# Substitutions in a minibinder for a YbjN domain-containing protein

The target is a YbjN domain-containing protein from Flavobacteriaceae.

Target sequence: MNNKEIAAELSKLNNIRIVDDNPGYWVILLENFQLHIITDEKANRMRIICPIKDTSDLKKNQLKEAMQAHFHKALDTKYAIYDERIWSVYTHYLKELTAEMFLDAISQVFHGANNFGDSYSSSNLFFSAGDT

Starting binder sequence: SNIYMLMLLRAFARNPGATPAEAVAAANRFLWDNPGLAPGASSAGSRAASLTPEEQEEYRERGRRVEEIFDRLREEHPGLSDEELMRRVRREYN

Computed backbone of the complex, before any changes:
Amino acid sequence: MNNKEIAAELSKLNNIRIVDDNPGYWVILLENFQLHIITDEKANRMRIICPIKDTSDLKKNQLKEAMQAHFHKALDTKYAIYDERIWSVYTHYLKELTAEMFLDAISQVFHGANNFGDSYSSSNLFFSAGDT
Amino acid sequence: SNIYMLMLLRAFARNPGATPAEAVAAANRFLWDNPGLAPGASSAGSRAASLTPEEQEEYRERGRRVEEIFDRLREEHPGLSDEELMRRVRREYN
Repeated sequence: MNNKEIAAELSKLNNIRIVDDNPGYWVILLENFQLHIITDEKANRMRIICPIKDTSDLKKNQLKEAMQAHFHKALDTKYAIYDERIWSVYTHYLKELTAEMFLDAISQVFHGANNFGDSYSSSNLFFSAGDT
Repeated sequence: SNIYMLMLLRAFARNPGATPAEAVAAANRFLWDNPGLAPGASSAGSRAASLTPEEQEEYRERGRRVEEIFDRLREEHPGLSDEELMRRVRREYN
């Protein structure tokens, strides 16, 4: 994909509000979560990140549970600490990214953020050998 | 509240021969390296394509002032991250 194609895919979505709309940098609101979408065309990278909460608000075992979730539940996303916050994060090559993969990445980052502290799943509880 | 605008202004100043699209790409690269800068609602990058040559020069002049503050703060606080430096530039610029 490129920046034009990303903008076009976002404009088709009915369940989001576009908060920031800059070529190579978008902020979307999906329910109560803000997702930031950033591209680097020269480096051939795309990143989707979603802030979850301040690290000061974490319960005793949540970091360990998040780390455990990376094996089977996070799919193509990860939880990461940055700037005293925990984030749901997706990174992929930009040119090789398809529209289907891009829309799935938005879904995974959102579900990972929404399920933090509960299932820690980046999917809506669907796991099968054909979903990779 | 316009951290994205400050990054864009700085990008114009640092790249004086750049097109508006190239300045936007440079601002986005700074944000990629500093994702903790949660810029407020902005369309400054989309509007950059419509800047006249005169408006582009005004952005370069404003960007030189932003860069001047950034460089001074870096000298005064060599241990601060670029994110914290930009937050301080915003506070001082206001």

Every structure and binding effect described here is computed, and none is measured.

## 1. What do R29D and L31V do together?

The starting binder serves as the parent sequence until a mutant improves on it. In its helix 2, Arg29 forms a salt bridge with target Asp40, close to target Lys42, and Leu31 rests against target Tyr25.

The mutant scores far below the parent sequence and has no reliable docked position. Aspartate probably repels Asp40, and valine may fall short of Tyr25, but their effects cannot be separated.

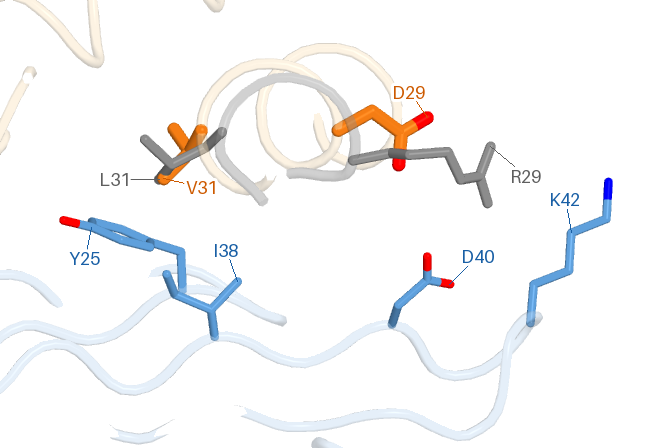
R29D and L31V near target Tyr25, Ile38, Asp40 and Lys42, with old side chains gray, new ones orange and target residues blue. The close-ups each come from a single predicted structure, whose polar contacts are dashed; the text follows the consensus of the predictions, so the two can differ.

## 2. How does the binder respond to G36W and P39Y?

Both sit in binder helix 3, where Gly36 grazes target Tyr82 and Asp83, and Pro39 lies against target Tyr25.

The result is a large predicted loss, with the binder's placement uncertain. Two bulky aromatic rings may be more than this stretch can accommodate.

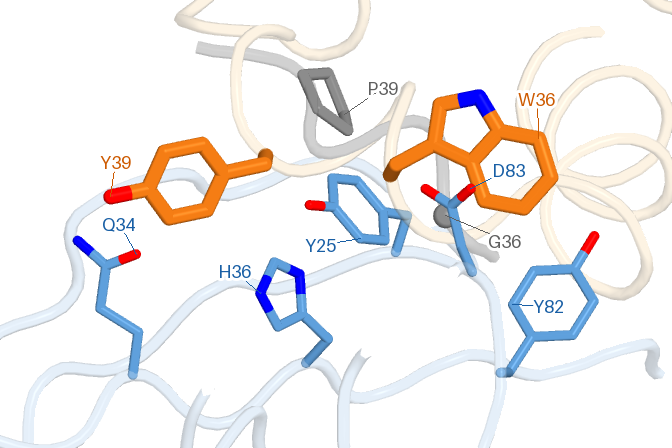
G36W and P39Y with target Tyr25, Gln34, His36, Tyr82 and Asp83.

## 3. What follows from S42D and R87E?

The backbone of binder loop residue Ser42 hydrogen-bonds to target Asp20 and Asn22. Arg87, in binder helix 5, forms a salt bridge with target Asp83.

This pair is predicted to be deleterious, and no dependable complex emerges. Each substitution puts negative charge near a target aspartate, so repulsion is a plausible cause.

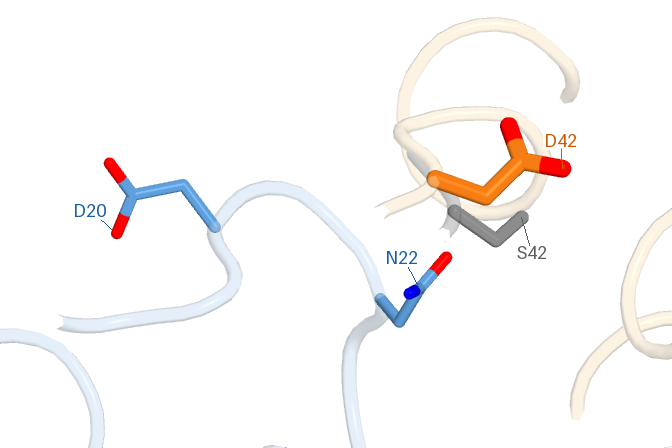
S42D beside target Asp20 and Asn22.

## 4. How do N28K and S43T fare?

Asn28, in binder helix 2, hydrogen-bonds to the backbone of target Pro23. Binder loop residue Ser43 only brushes target Asp21 and Asn22.

The combination is computed to be strongly unfavorable, leaving the binding mode unresolved. Lysine may be too long to reproduce asparagine's hydrogen bond, though branched threonine could also disturb the loop.

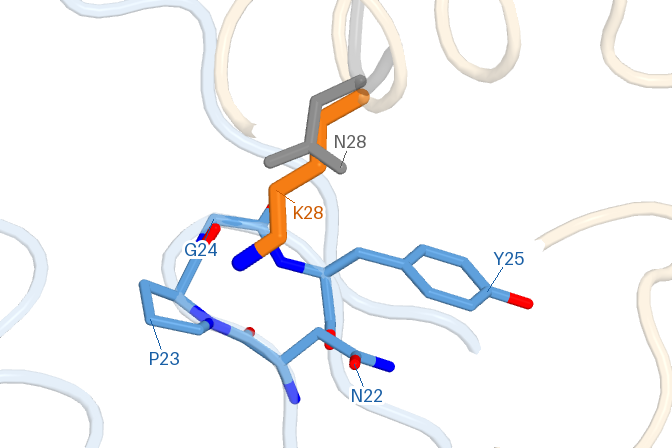
N28K, overlaid on the parent's pose, with target Asn22, Pro23, Gly24 and Tyr25.

## 5. What happens with Y4T and W32E?

Tyr4, in binder helix 1, leans on target Asn22 and Tyr25. Trp32, in helix 2, lies across target Ile38, Thr39, Arg45, Met46 and Arg47, and its backbone hydrogen-bonds to that Arg47.

These substitutions are predicted to be very harmful, and the binder cannot be placed with confidence. Threonine and glutamate probably cannot replace the broad packing surfaces of the aromatic rings.

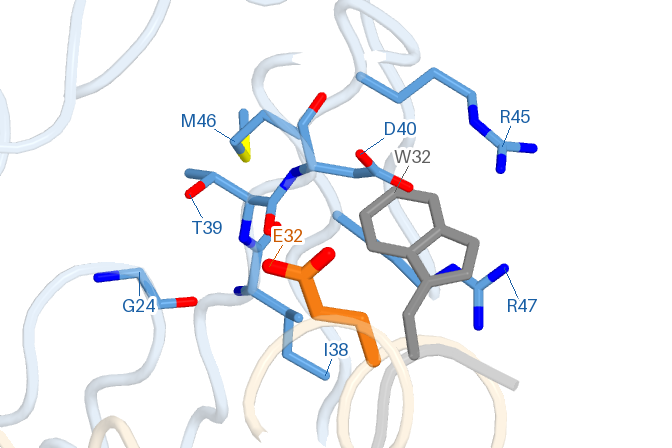
W32E, overlaid on the parent's pose, with target Ile38, Thr39, Asp40, Arg45, Met46 and Arg47.

## 6. What does S42A do alone?

Binder Ser42 meets target Asp20 and Asn22 through backbone hydrogen bonds, and alanine removes only its hydroxyl.

The mutant scores far below the parent sequence, with no trustworthy docking. Alanine has the same backbone, so the contacts do not directly explain this. A polar side chain may help shape the loop, which would fit the smaller loss in the mutant carrying S42D.

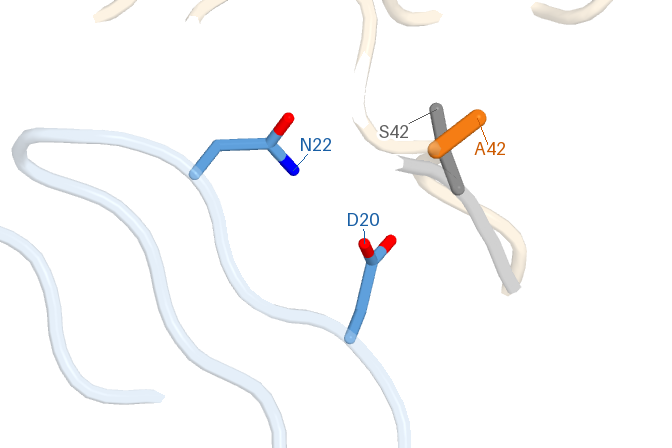
S42A beside target Asp20 and Asn22.

## 7. What is the effect of R29T with N34Y?

Binder Arg29 pairs with target Asp40, while Asn34, in the loop after helix 2, has only glancing contact with target Tyr82.

A large predicted loss follows, and the interface is poorly defined. As with R29D, the salt bridge can no longer form, which suggests a shared cause, although the added tyrosine may contribute.

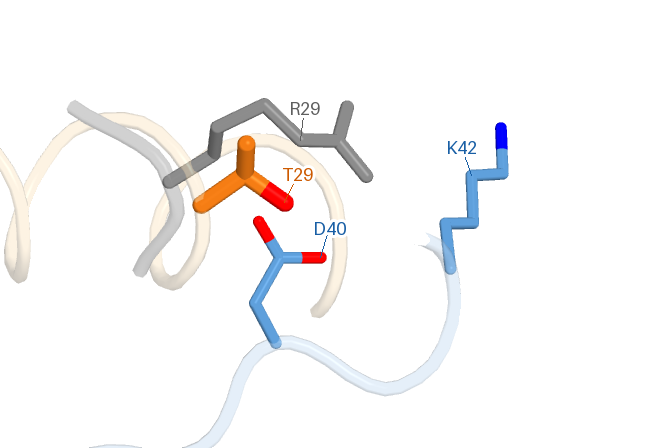
R29T, overlaid on the parent's pose, with target Asp40 and Lys42.

## 8. How does helix 2 take N28F and L31I?

Binder Asn28 bonds to the backbone of target Pro23, and binder Leu31 touches target Tyr25.

The pair is predicted to be strongly deleterious and yields no reliable arrangement. Phenylalanine's side chain cannot supply that hydrogen bond, and isoleucine branches closer to the backbone than leucine does. Either could spoil the fit.

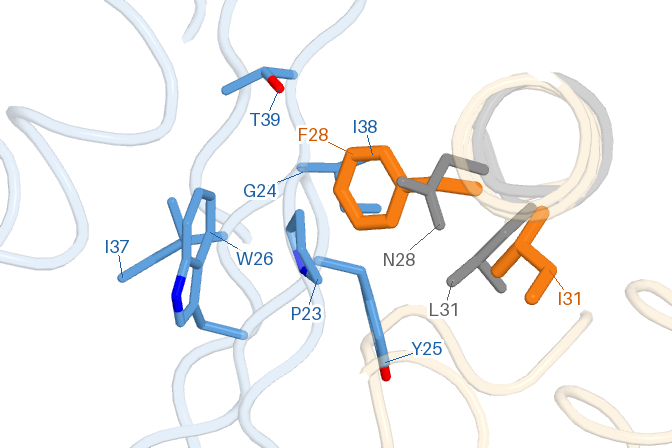
N28F and L31I, overlaid on the parent's pose, with target Pro23, Gly24, Tyr25 and Ile38.

## 9. What does P39I do alone?

Pro39, in binder helix 3, sits against the ring of target Tyr25.

The substitution brings a large predicted gain, and this mutant becomes the parent sequence. Ile39 settles on a different target patch, made of Pro51, Arg85 and Trp87. Binder Ala38 now meets target His36, and binder Ala41 meets Tyr25. In the binder loop, Ser42 loses its backbone bonds to target Asp20 and Asn22, and Ala44 loses its bond to Asn22.

Replacing proline probably lets the helix reseat and bury an aliphatic side chain. The earlier tyrosine may have been too bulky for this, or hampered by G36W.

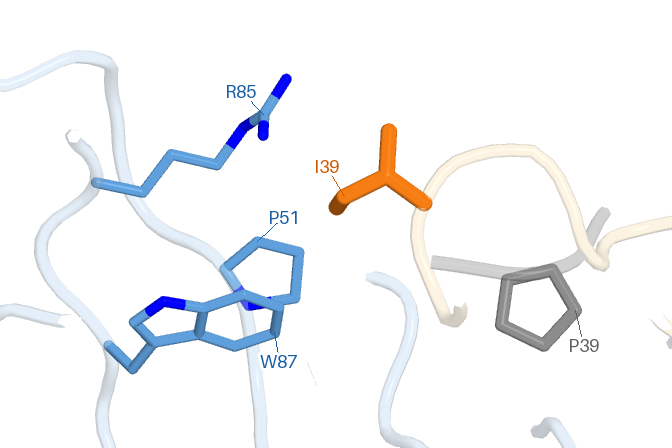
P39I, with the earlier binder overlaid on the mutant's pose, near target Pro51, Arg85 and Trp87.

## 10. What comes of A38F and R87F?

Ala38, in binder helix 3, touches target His36, and binder Arg87 pairs with target Asp83.

Together they are computed to be highly unfavorable, so the parent sequence keeps only P39I. Phe38 reaches target Tyr25, His36, Ile38 and Ile49, and the backbone of binder Gly45 bonds to target Asn22, but Phe87 has no lasting target contact. The lost salt bridge may outweigh the added packing, or the ring at position 38 may crowd the interface.

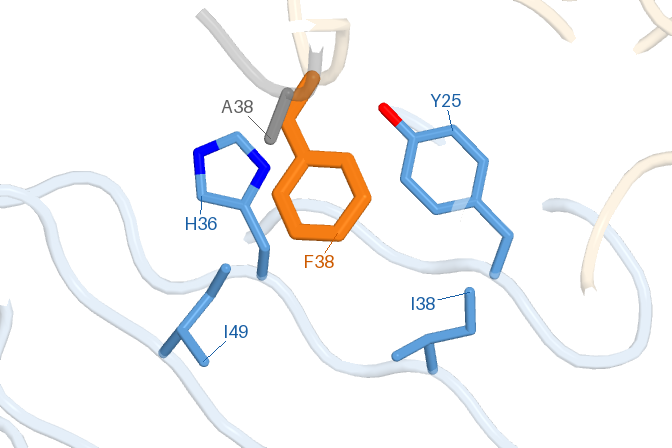
A38F among target Tyr25, His36, Ile38 and Ile49.

## 11. Where do D33A and R87Y leave the design?

Asp33, in binder helix 2, skims target Tyr82, while binder Arg87 makes its salt bridge to target Asp83.

This mutant scores below the parent sequence. Ala33 remains at the fringe of Tyr82, binder Arg29 gains packing against target Asp40, and Tyr87 finds no stable partner. Losing the charge pair is the likelier cause, although it is not isolated.

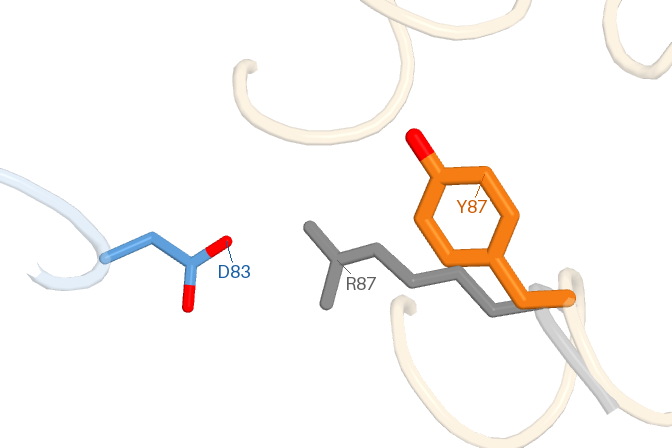
R87Y with target Asp83.

## 12. How does helix 3 take P35L and A41V?

Binder Pro35 rests on target Tyr82, and binder Ala41 on target Tyr25.

The changes are predicted to be very harmful, and the binder's position becomes uncertain. Both side chains grow, so they may overfill snug contacts. Proline may also help set the start of the helix.

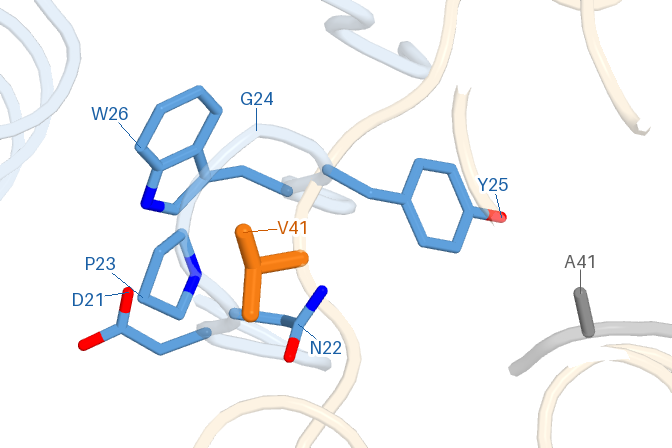
A41V, overlaid on the parent's pose, with target Asp21 through Trp26.

## 13. What do A41S and R87H change?

Binder Ala41 offers its methyl group to target Tyr25, and binder Arg87 offers its charge to target Asp83.

The outcome is a large predicted loss. Ser41 shifts to target Val19 and makes a backbone bond to target Asp20, while His87 holds no consistent contact. Binder Asn28 gains contact with target Gly24, and binder Ala38 touches Tyr25 and makes a backbone bond to target His36. However, binder Ile39 leaves target Pro51, Arg85 and Trp87. The new contacts probably cannot make up for that patch and the salt bridge.

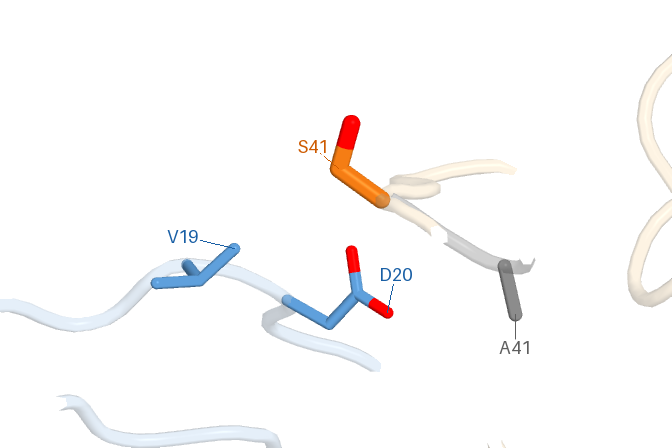
A41S, with the earlier binder overlaid on the mutant's pose, near target Val19 and Asp20.

## 14. What results from P35K with R87A?

Binder Pro35 and Arg87 engage neighboring target residues, Tyr82 and Asp83 respectively.

The mutant scores far below the parent sequence, without a dependable model of the complex. Alanine cannot form the salt bridge, and lysine may pack poorly or be repelled by nearby target Arg47.

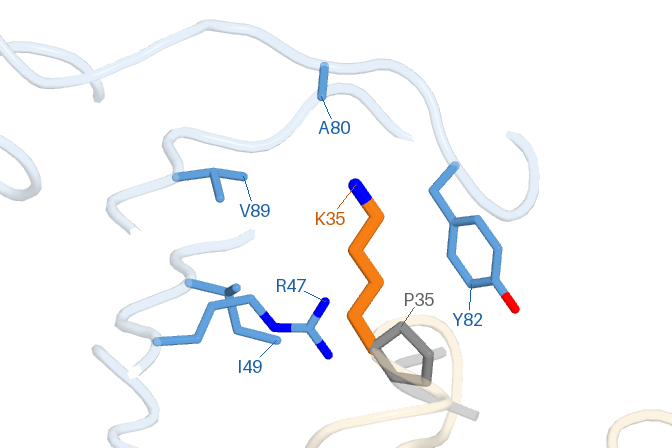
P35K, overlaid on the parent's pose, with target Arg47, Ile49, Ala80, Tyr82 and Val89.

## 15. How do G40E and S43G fare?

Gly40, in binder helix 3, has no persistent target contact. Binder loop residue Ser43 lightly touches target Val19 and Asp20.

The pair is predicted to be beneficial, and both substitutions join P39I in the parent sequence. Gly43 makes a backbone hydrogen bond to Asp20, while Glu40 still has no regular partner. Binder Glu83 also no longer sits close to the like-charged target Asp83 in this model. Glycine may let the loop bend toward the target, and glutamate may steady the helix, so either could account for the gain.

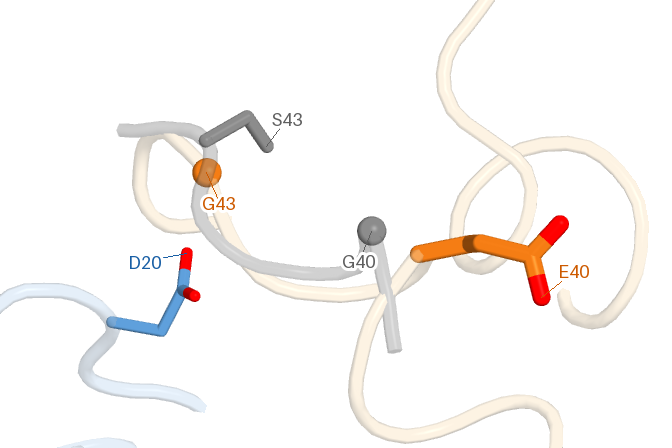
G40E and S43G with target Asp20.

## 16. What happens with A38V and R47L?

Binder Ala38 contacts target His36, whereas the binder's own Arg47, in the loop, has no stable hold on the target.

This combination is computed to be favorable, and both substitutions enter the parent sequence. Val38 fits against target His36, Ile49 and Trp87, and the Leu47 backbone bonds to target Asn22. Elsewhere in the binder, Gly45 gains backbone bonds to target Asp20 and Asn22, Asn28 meets target Gly24, and Ser46 loses a backbone bond to Asn22.

Valine plausibly fills space that alanine leaves empty, without phenylalanine's bulk, though the rearranged loop may matter as much.

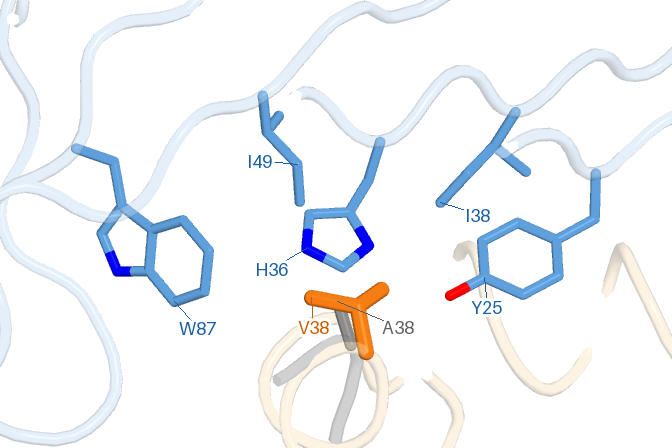
A38V among target Tyr25, His36, Ile38, Ile49 and Trp87.

## 17. What is the effect of N28T with A48H?

Binder Asn28 bonds to the backbone of target Pro23 and touches target Gly24. Binder loop residue Ala48 both packs against target Asn22 and makes a backbone bond to it.

The result is a predicted loss, so neither substitution is kept. Thr28 retains Gly24 but loses the hydrogen bond, and His48 has no sustained contact. Binder Val24 gains contact with target Pro23, and binder Val38 gains packing and a backbone bond with target Tyr25, while binder Leu31 leaves target Ile38. The bonds lost at the substituted positions probably outweigh these additions.

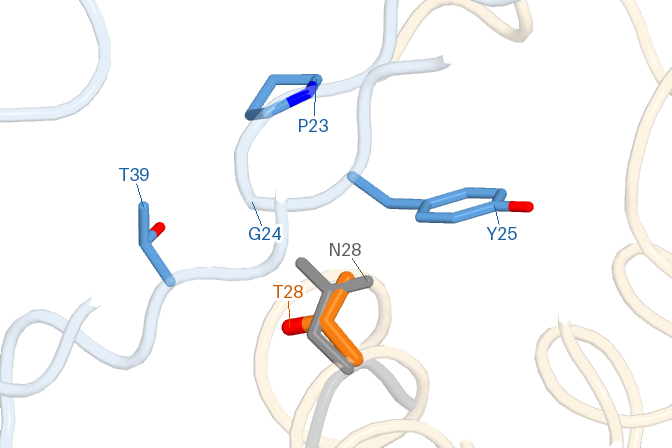
N28T with target Pro23, Gly24, Tyr25 and Thr39.

## Which design comes out ahead?

The best design is mutant 16, carrying A38V, P39I, G40E, S43G and R47L. It scores far above the starting binder, and its interface is predicted with confidence.

Final binder sequence: SNIYMLMLLRAFARNPGATPAEAVAAANRFLWDNPGLVIEASGAGSLAASLTPEEQEEYRERGRRVEEIFDRLREEHPGLSDEELMRRVRREYN

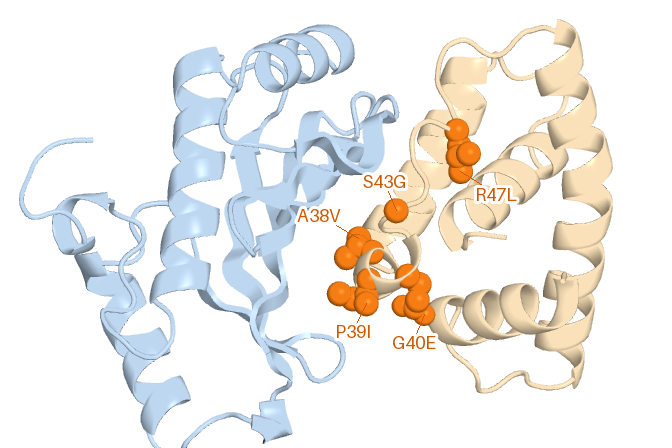
The whole final complex, with the target pale blue, the binder pale orange and side chains that differ from the start as orange spheres.

## What does this target want from a binder?

The predictions favor medium-sized aliphatic side chains where binder helix 3 meets the target's strands. Ile39, against target Pro51, Arg85 and Trp87, has the clearest support because it is tested alone. Val38, against target His36, Ile49 and Trp87, is supported as part of a pair. Compact binder Pro35 and Ala41 appear to suit target Tyr82 and Tyr25. Binder Trp32 provides a broad aromatic surface over target Ile38, Thr39 and Arg45 through Arg47, while binder Tyr4 and Leu31 also cover Tyr25.

Around this packing, the predictions favor positive binder Arg29 and Arg87 opposite target Asp40 and Asp83, and a short hydrogen-bond donor, Asn28, at the backbone of target Pro23. Binder Glu83 bonds to target Tyr82, although it again lies near Asp83 in the final model. The binder loop from Gly43 to Ala48 engages target Asp20 through Asn22 mostly with its backbone. Just before it, Ser42 bonds to target Gln34 in the final model, and removing its hydroxyl from the starting binder gives a large predicted loss.

The predictions argue against acids facing the target's aspartates, replacing binder Arg29 or Arg87, stripping away aromatic packing, and adding bulky rings to helix 3. Each of these cautions rests on paired substitutions, so the share of any one position remains an inference.